# Fitting a nanobody to a DinB-like protein

A tyrosine, with its broad ring and hydrogen-bonding hydroxyl, sits on a helix of our target, a DinB-like domain-containing protein from Sphingobacteriaceae. Around it lie greasy and charged side chains, with an acidic patch nearby. The binder is a 118-residue nanobody, numbered sequentially rather than by an antibody scheme.

Target sequence: MSNLLIQNLVKQLQDVQDGDLWLDENFIKKIDTLTPEQALTRPIPDIHSVAEIVSHLLEWRRDCIRKLQGQKSTLTIESNENWRSNNELKQIGWKKLKDDFYASQYHLIRLIEIRDDAFLAQECGTYTFQALLEGMIHHDLYHLGQIGISIKLLKVHGLLK

Starting nanobody: QVQLQESGGGLVQAGGSLRLSCAASGTSDRLVAAGWYRQAPGKEREFVATIFSDGDTIYADSVKGRFTISRDNAKNTVYLQMNSLKPEDTAVYYCAVYGTRIRSGSYWGQGTQVTVSS

Predicted complex (target, then binder):
């Protein structure tokens, strides 16, 4: 059975976290060395903190993991978990949030890496698993860009060198 | 450097049980996942089970319902409870642990032999 599409998706998911993307960025490079203060500070009032963005990514990745396991999706754009507040995230802690975020990508990869390409054509609600997983990569990259802007703004304000 | 010590393998009759242990030492990094793989003679190493730092678990279909992975966070120790063992479970079982990075955080133990006789 062919698994070339699976291998491609796995490589992209790995690369977004700690690999060599063409854009020369990944999540580890952007967030691993941030202090709790840096991660939990909104660079300006209307722009999410890095921690808020990481929590948002984590929750949608957990929703994807539930779908891959045949469970009902419970996350919506109206859910509190979609965008947890900085105060809640301070209680959780930046180190735990970051470690859970890293672990969730490994979890996602483990669920799909043993599959063949035929699995990707199966429906997941109104779209295929291929569309879902491609969407997760797009979502990662979209927010990686936002994290980049947040970090640049922290530098402008002197909270980061 | 991470050191992994696997134990608990041995010879057991079909239908029996074994409990494997894997103790990790020598790291200040938080381990975000740990798991078990196995390799039977003449076969590729195959995935058995993984446990993540948030407590979620994944099992290979061939062991689901018979094997249970668990961890003791305080001891950095991972366990594999193997029940209803079959001759096809005969293999060297390897522990693997993962740090915060997918590619550079994988460490492997020396393996422990499990032999299931008819």
């Amino acid at each position: 059975m062919s698994n070339l599409l699976i291998q491609n998706l796995v490589k992209q998911l790995q690369d977004v976290q700690d690999g060599d993307l063409w854009l020369d960025e990944n999540f580890i490079k952007k967030i691993d060395t941030l202090t709790p203060e840096q991660a939990l500070t909104r660079p300006i009032p209307d722009i999410h903190s890095v921690a808020e963005i990481v929590s948002h990514l984590l929750e949608w990745r957990r929703d994807c993991i539930r779908k891959l396991q045949g469970q009902k999706s419970t996350l919506t754009i109206e859910s509190n978990e979609n965008w947890r507040s900085n105060n809640e995230l301070k209680q959780i802690g930046w180190k735990k949030l970051k470690d859970d975020f890293y672990a969730s990508q490994y979890h996602l990869i483990r669920l799909i890496e043993i599959r063949d390409d035929a699995f990707l054509a199966q429906e997941c609600g109104t779209y295929t698993f291929q569309a879902l997983l491609e969407g997760m990569i797009h979502h990662d990259l979209y927010h990686l860009g936002q994290i980049g802007i947040s970090i640049k703004l922290l530098k402008v304000h002197g909270l980061l060198k | 450097q991470v050191q992994l010590q696997e134990s608990g393998g041995g010879l057991v009759q079909a239908g029996g049980s074994l409990r494997l242990s894997c103790a990790a030492s020598g790291t200040s990094d938080r381990l975000v996942a740990a798991g078990w793989y196995r390799q039977a003679p003449g076969k590729e190493r195959e995935f058995v089970a993984t446990i993540f730092s948030d407590g979620d678990t994944i099992y290979a279909d061939s062991v689901k319902g018979r094997f249970t992975i668990s961890r003791d966070n305080a001891k950095n120790t991972v366990y594999l409870q193997m029940n209803s063992l079959k001759p096809e479970d005969t293999a060297v079982y390897y522990c693997a642990v993962y740090g915060t990075r997918i590619r550079s955080g994988s460490y492997w133990g020396q393996g422990t032999q499990v032999t299931v006789s008819s």

Every structure and binding effect here is a computed estimate that experiments would have to confirm. Each mutant is made from, and compared with, the best design so far, called the baseline. The first baseline is the starting nanobody, which has no reliable predicted placement on the target.

## Thr100→Ala

The binder's Thr100 lies in CDR3, the third binding loop, and has no assignable contacts. Thr100→Ala may leave the binder about as potent as the baseline. The placement remains uncertain, so we learn little about this position, and the replacement is dropped.

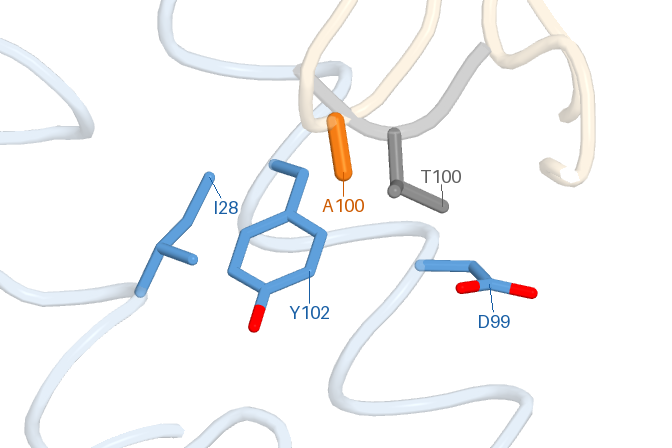
Thr100→Ala near target Ile28, Asp99 and Tyr102, with the old side chain gray, the new one orange and target residues blue. These views use one predicted model apiece and draw its polar contacts as dashes; only those that persist from model to model count as bonds in the text.

## Phe52→Ile/Tyr98→His/Arg103→Asn

This mutant changes Phe52 in the binder's CDR2 and Tyr98 and Arg103 in CDR3, none with known partners. The prediction: a better binder, and our new baseline.

A defined interface appears. Ile52 rests against the target's Tyr106 and His107, while His98 both touches and hydrogen-bonds to that tyrosine. Asn103 hydrogen-bonds to the target's Asp15, Asp18 and the backbone of Gln14. The replacements arrive together, so none can take sole credit.

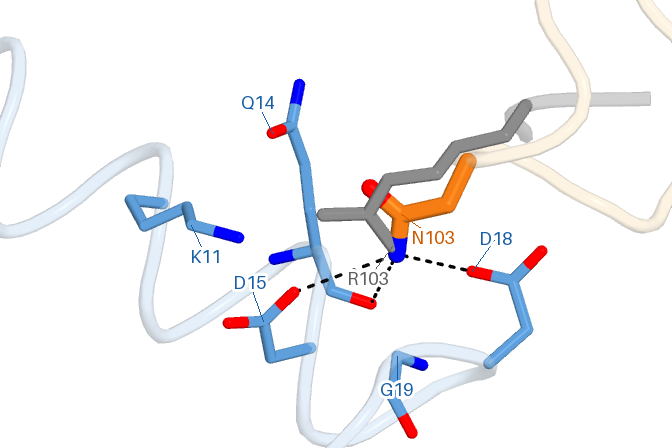
Arg103→Asn with target Lys11, Gln14, Asp15, Asp18 and Gly19.

## His98→Trp

The binder's His98 leans on target Tyr106 and shares a hydrogen bond with it. Predicted affinity after His98→Trp is sharply reduced, and histidine stays. The mutant has no dependable placement, perhaps because the larger indole cannot fit where the compact imidazole makes its bond.

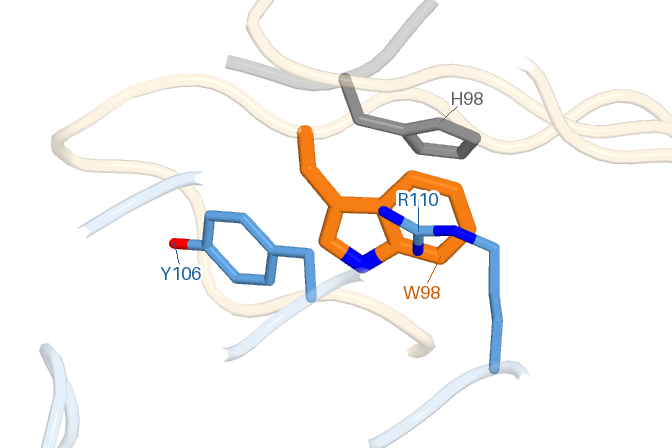
His98→Trp beside target Tyr106 and Arg110.

## Ala33→Gly

Ala33, in the binder's CDR1, also lies against target Tyr106. The binder bearing Ala33→Gly is expected to stick about as well as the baseline. Glycine only grazes the ring, but binder Thr50 gains a hydrogen bond to it and binder Ile102 reaches target Ile109. These gains may offset the missing methyl group. Alanine is retained.

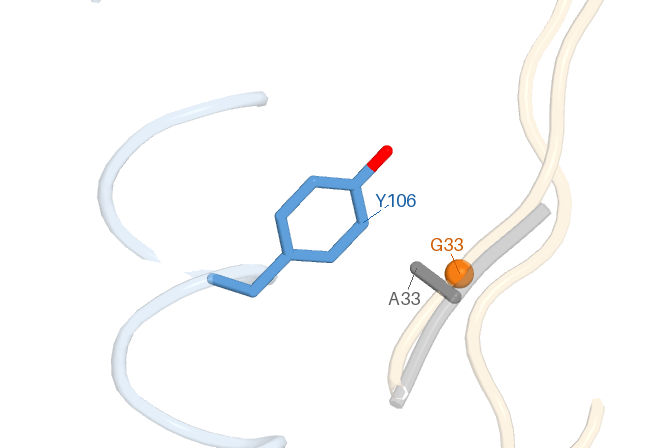
Ala33→Gly next to target Tyr106.

## Ile102→Leu

The binder's Ile102, in CDR3, contacts target Gln14 and Gln17, and its backbone hydrogen-bonds to Asp18. Modelled binding after Ile102→Leu improves greatly, making this the baseline.

Leucine keeps those contacts and adds the target's Gln105 and Tyr106. The two side chains are isomers, but leucine branches farther from the backbone. That shape probably lets it bridge the two helical stretches of the site.

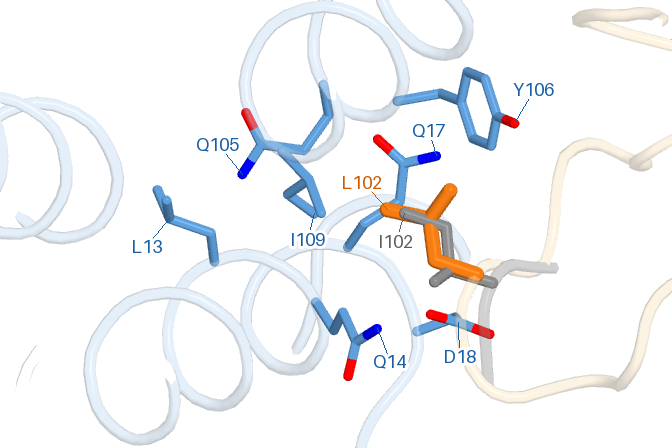
Ile102→Leu among target Gln14, Gln17, Asp18, Gln105 and Tyr106.

## Asn103→Arg

The binder's Asn103 hydrogen-bonds to target Asp15 and Asp18, holding the latter through its backbone too. With the original arginine restored, computed affinity falls, so asparagine stays.

Arginine forms a salt bridge with Asp15 and a hydrogen bond to Gln14, but loses the bonds to Asp18. Binder Tyr37 also slips away from target Arg110, and binder Leu102 from Gln105. Complementary charge apparently cannot repay the lost grip on Asp18.

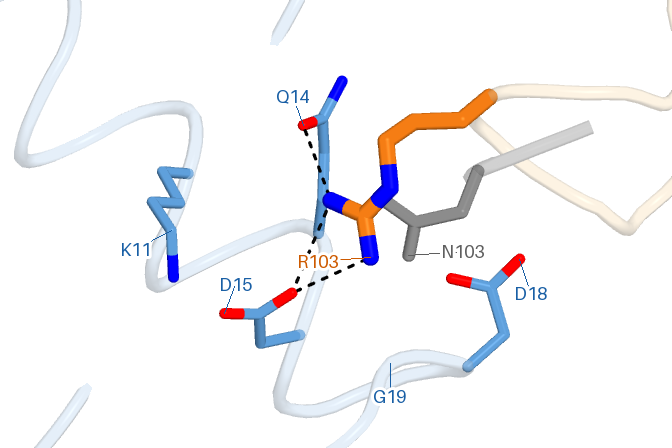
Asn103→Arg with target Lys11, Gln14, Asp15 and Asp18.

## Asn103→Phe

Here the same binder asparagine, partner to target Asp15 and Asp18, gives way to an aromatic ring. Asn103→Phe may render the binder far less potent than the baseline, and is discarded. No trustworthy placement emerges. A likely reason is that phenylalanine brings bulk to the carboxylates without any side-chain hydrogen bonds.

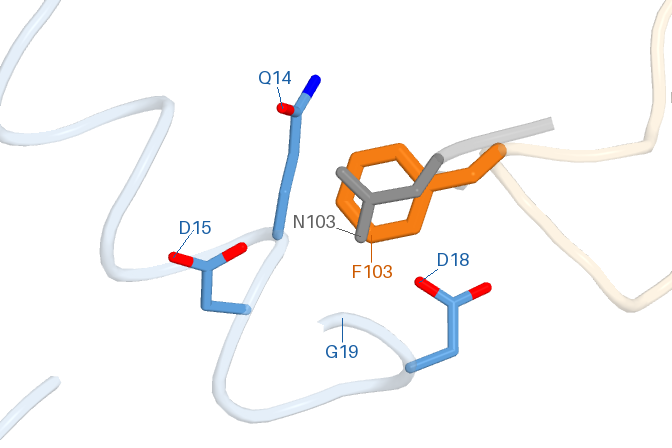
Asn103→Phe near target Gln14, Asp15, Asp18 and Gly19.

## Val32→Asp

Val32, in the binder's CDR1, nestles among target Tyr102, Ala103 and Tyr106. The forecast for Val32→Asp: a much worse binder, so valine remains. The placement becomes uncertain, plausibly because a carboxylate must shed water to enter this largely nonpolar patch and finds no positive partner there.

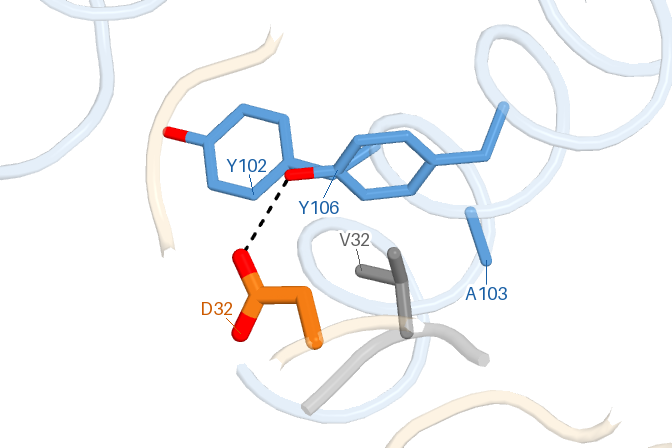
Val32→Asp against target Tyr102, Ala103 and Tyr106.

## Ser104→Asn

The binder's Ser104, in CDR3, only brushes target Asp18. Expected affinity after Ser104→Asn is reduced, and serine is kept. Asparagine makes no lasting contact with the target, and losing so faint a touch does not readily explain the decline.

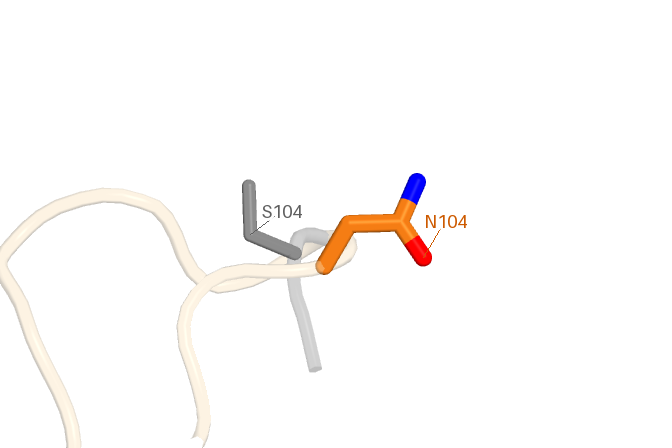
Ser104→Asn, with no target residue close enough to draw.

## Thr100→Ala, revisited

In the current baseline, binder Thr100 touches target Tyr102 and hydrogen-bonds to Gln17 through its backbone. The binder bearing Thr100→Ala is predicted to stick better, and becomes the baseline.

Alanine makes the same contacts, so they do not explain the gain, though threonine's hydroxyl and branching seem dispensable. A replacement that looks neutral in a poorly placed binder can matter once there is an interface.

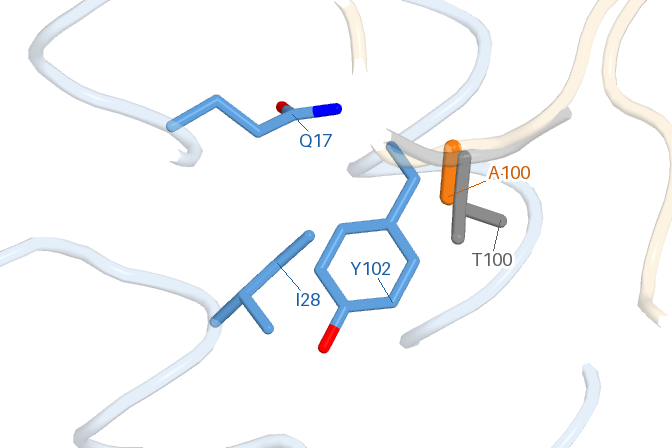
Thr100→Ala with target Gln17, Ile28 and Tyr102.

## Ser53→Asp

Ser53, in the binder's CDR2, makes glancing contact with target Ala103. Computed binding after Ser53→Asp deteriorates badly, and the mutant is set aside.

Aspartate finds no stable partner, and the binder's CDR3 loosens: Ala100 loses its bond to target Gln17, Leu102 its contact with Gln105, and Asn103 its bond to Asp15. Repulsion from the target's nearby Asp99 and Asp100 may shift the whole binder.

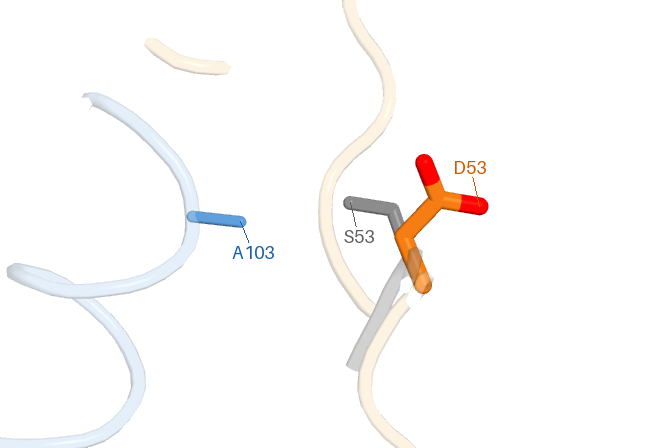
Ser53→Asp beside target Ala103.

## Ile58→Val

The binder's Ile58, in CDR2, lies across target His107, Arg110 and Leu111. With Ile58→Val introduced, predicted affinity rises, and valine joins the baseline.

The shorter side chain gives up His107 but keeps the others. Meanwhile binder Phe47 gains contact with target Ile114, and binder Thr50 with Arg110. Trimming one carbon may let this face of the nanobody settle closer.

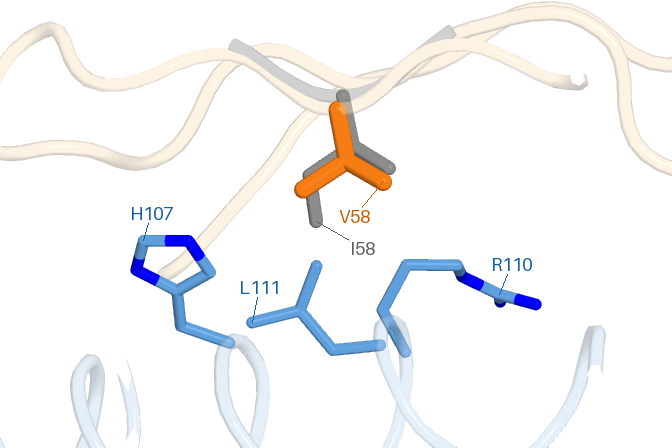
Ile58→Val with target His107, Arg110 and Leu111.

## Ala33→Ser/His98→Met/Asn103→Val

The binder's Ala33 and His98 both contact target Tyr106, while Asn103 bonds to Gln14, Asp15 and Asp18. Replacing all three may render the binder far less potent, so the baseline stands.

The mutant cannot be placed with confidence. Methionine and valine lack the hydrogen-bond donors of the side chains they replace, which could weaken two anchors at once, but the blame cannot be divided.

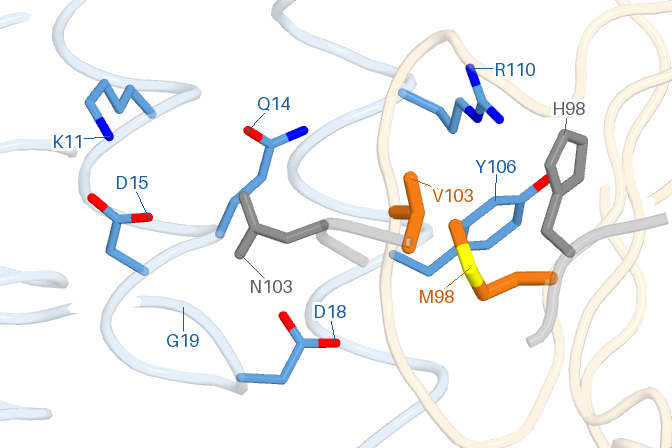
Asn103→Val and His98→Met with target Gln14, Asp15, Asp18, Tyr106 and Arg110.

## Ser53→Ile

We return to binder Ser53 and its light touch on target Ala103. The estimate for Ser53→Ile: essentially no change in binding, so serine stays. Isoleucine lies against the target's Asp99 and Ala103 without evident benefit. Since bulk is tolerated, the trouble with aspartate here more likely comes from its charge.

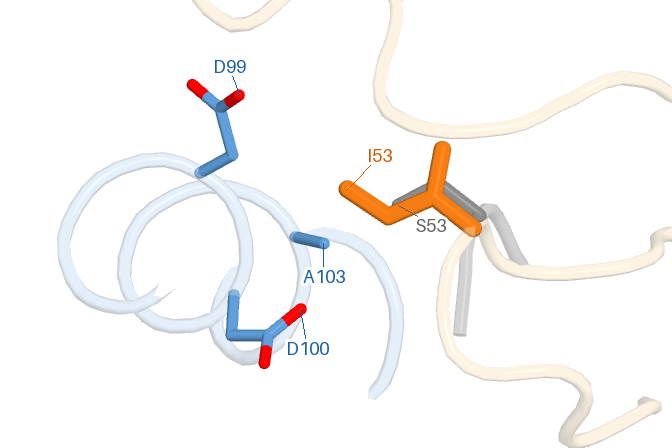
Ser53→Ile near target Asp99, Asp100 and Ala103.

## Asn103→Gln

This replacement lengthens binder Asn103, which bonds to target Gln14, Asp15 and Asp18, by one carbon. Modelled affinity after Asn103→Gln is about unchanged, and the baseline keeps asparagine.

Glutamine preserves the hydrogen bonds to both aspartates and the backbone bond to Asp18, and also bonds to target Lys11. A neutral amide of either length seems to suit this spot.

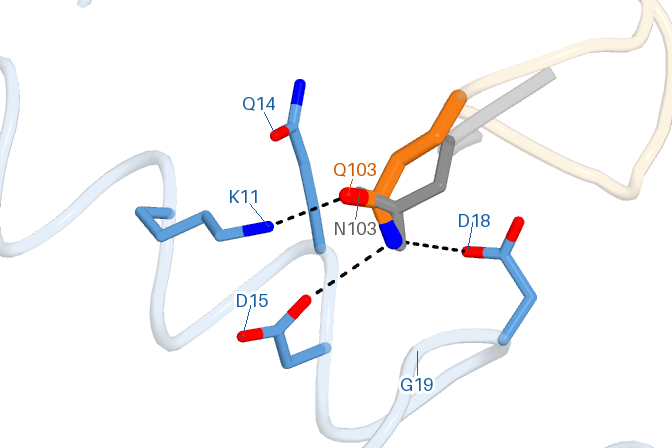
Asn103→Gln with target Lys11, Gln14, Asp15 and Asp18.

## Leu102→Trp/Asn103→Tyr/Ser104→Asn

Binder Leu102 spans target Gln14, Gln17, Gln105 and Tyr106, Asn103 grips the acidic patch, and Ser104 skims Asp18. The binder bearing all three replacements is expected to stick far worse than the baseline, and is not kept.

Trp102 trades target Gln105 for Ile109. Tyr103 bonds to Asp15 and keeps the backbone bond to Asp18, but loses the side-chain one, while Asn104 has no steady partner. The large rings may crowd the loop, though Ser104→Asn is unfavorable even alone.

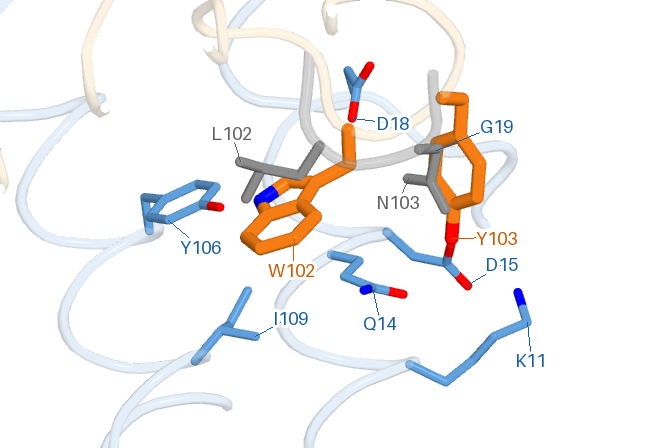
Leu102→Trp and Asn103→Tyr with target Gln14, Asp15, Asp18, Tyr106 and Ile109.

## Arg30→Tyr/His98→Met/Leu102→His

Arg30, in the binder's CDR1, forms salt bridges with target Asp32 and Asp99, although it also sits near the like-charged Lys95 and Lys98. Binder His98 and Leu102 both touch target Tyr106. Predicted binding after this triple replacement deteriorates steeply, leaving the baseline in place.

No reliable placement survives. Losing the salt bridges, losing histidine's hydrogen bond and putting a polar ring in leucine's place could each contribute.

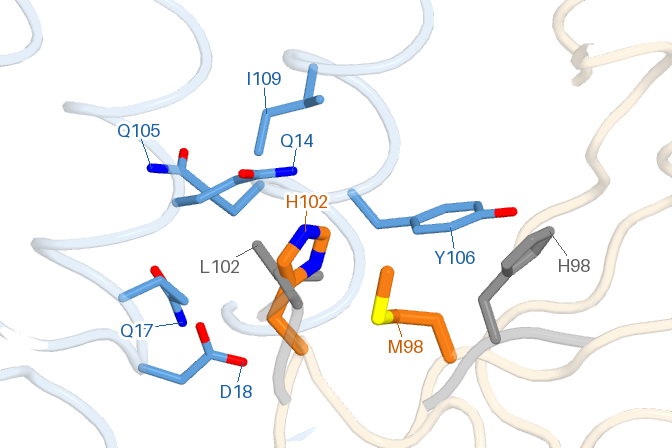
Leu102→His and His98→Met with target Gln14, Gln17, Gln105 and Tyr106.

## Asp56→Ser/Gly105→Pro/Ser106→Pro

The binder's Asp56, in CDR2, rests on target His107, while its CDR3 residues Gly105 and Ser106 have no persistent target contacts. With these replacements introduced, computed affinity rises, and all three are carried forward.

Ser56 scarcely reaches His107, neither proline holds onto the target, and binder Arg30 loses its salt bridge with Asp99. The contacts therefore do not account for the gain. The prolines might stiffen CDR3 in a useful shape, or shedding a negative charge might help.

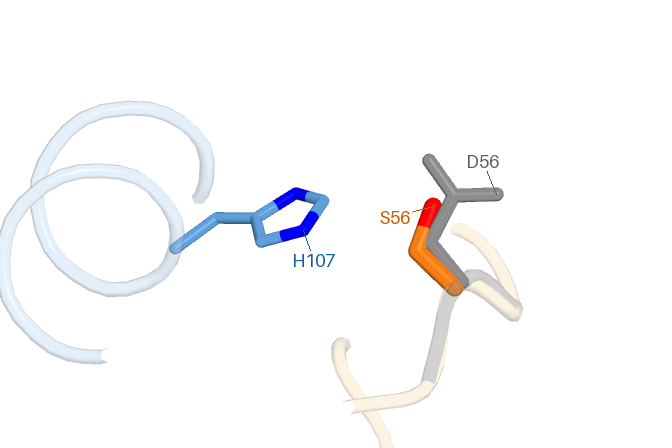
Asp56→Ser beside target His107.

## The final design

That last mutant is the best overall, with a confidently modelled interface and far better predicted binding than the start. It carries Phe52→Ile/Asp56→Ser/Ile58→Val/Tyr98→His/Thr100→Ala/Ile102→Leu/Arg103→Asn/Gly105→Pro/Ser106→Pro.

Final nanobody: QVQLQESGGGLVQAGGSLRLSCAASGTSDRLVAAGWYRQAPGKEREFVATIISDGSTVYADSVKGRFTISRDNAKNTVYLQMNSLKPEDTAVYYCAVHGARLNSPPYWGQGTQVTVSS

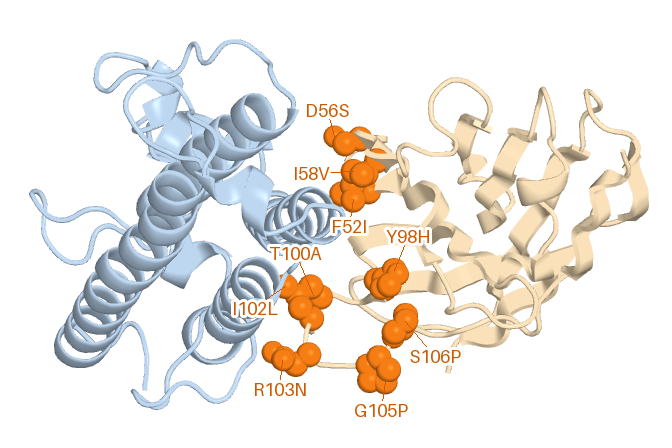
The final complex, with the target pale blue, the binder pale orange and side chains that differ from the start as orange spheres.

## What this target wants

The predictions favor surrounding the target's Tyr106 with modestly sized side chains: nonpolar Val32, Ala33 and Ile52 on the binder, plus a hydrogen-bonding His98. Binder position 102 is best served by leucine, which links that tyrosine to target Gln14 and Gln17.

At the target's Asp15 and Asp18, they favor a neutral amide, asparagine or glutamine, at binder position 103. Backbone hydrogen bonds from binder positions 102 and 103 also hold Asp18, and a small alanine at 100 bonds to Gln17 the same way.

Around target Arg110, Leu111 and Ile114, the preferred design uses a short Val58, supported by Thr50 and the framework's Tyr37 and Phe47. At another edge, binder Arg30 pairs with target Asp32. Prolines at binder positions 105 and 106 are favored as a package with Ser56.

On the binder, the predictions argue against aspartate at 32 or 53, tryptophan at 98, arginine or phenylalanine at 103, and asparagine at 104. Overall, they favor close fit and well-placed hydrogen bonds over added bulk.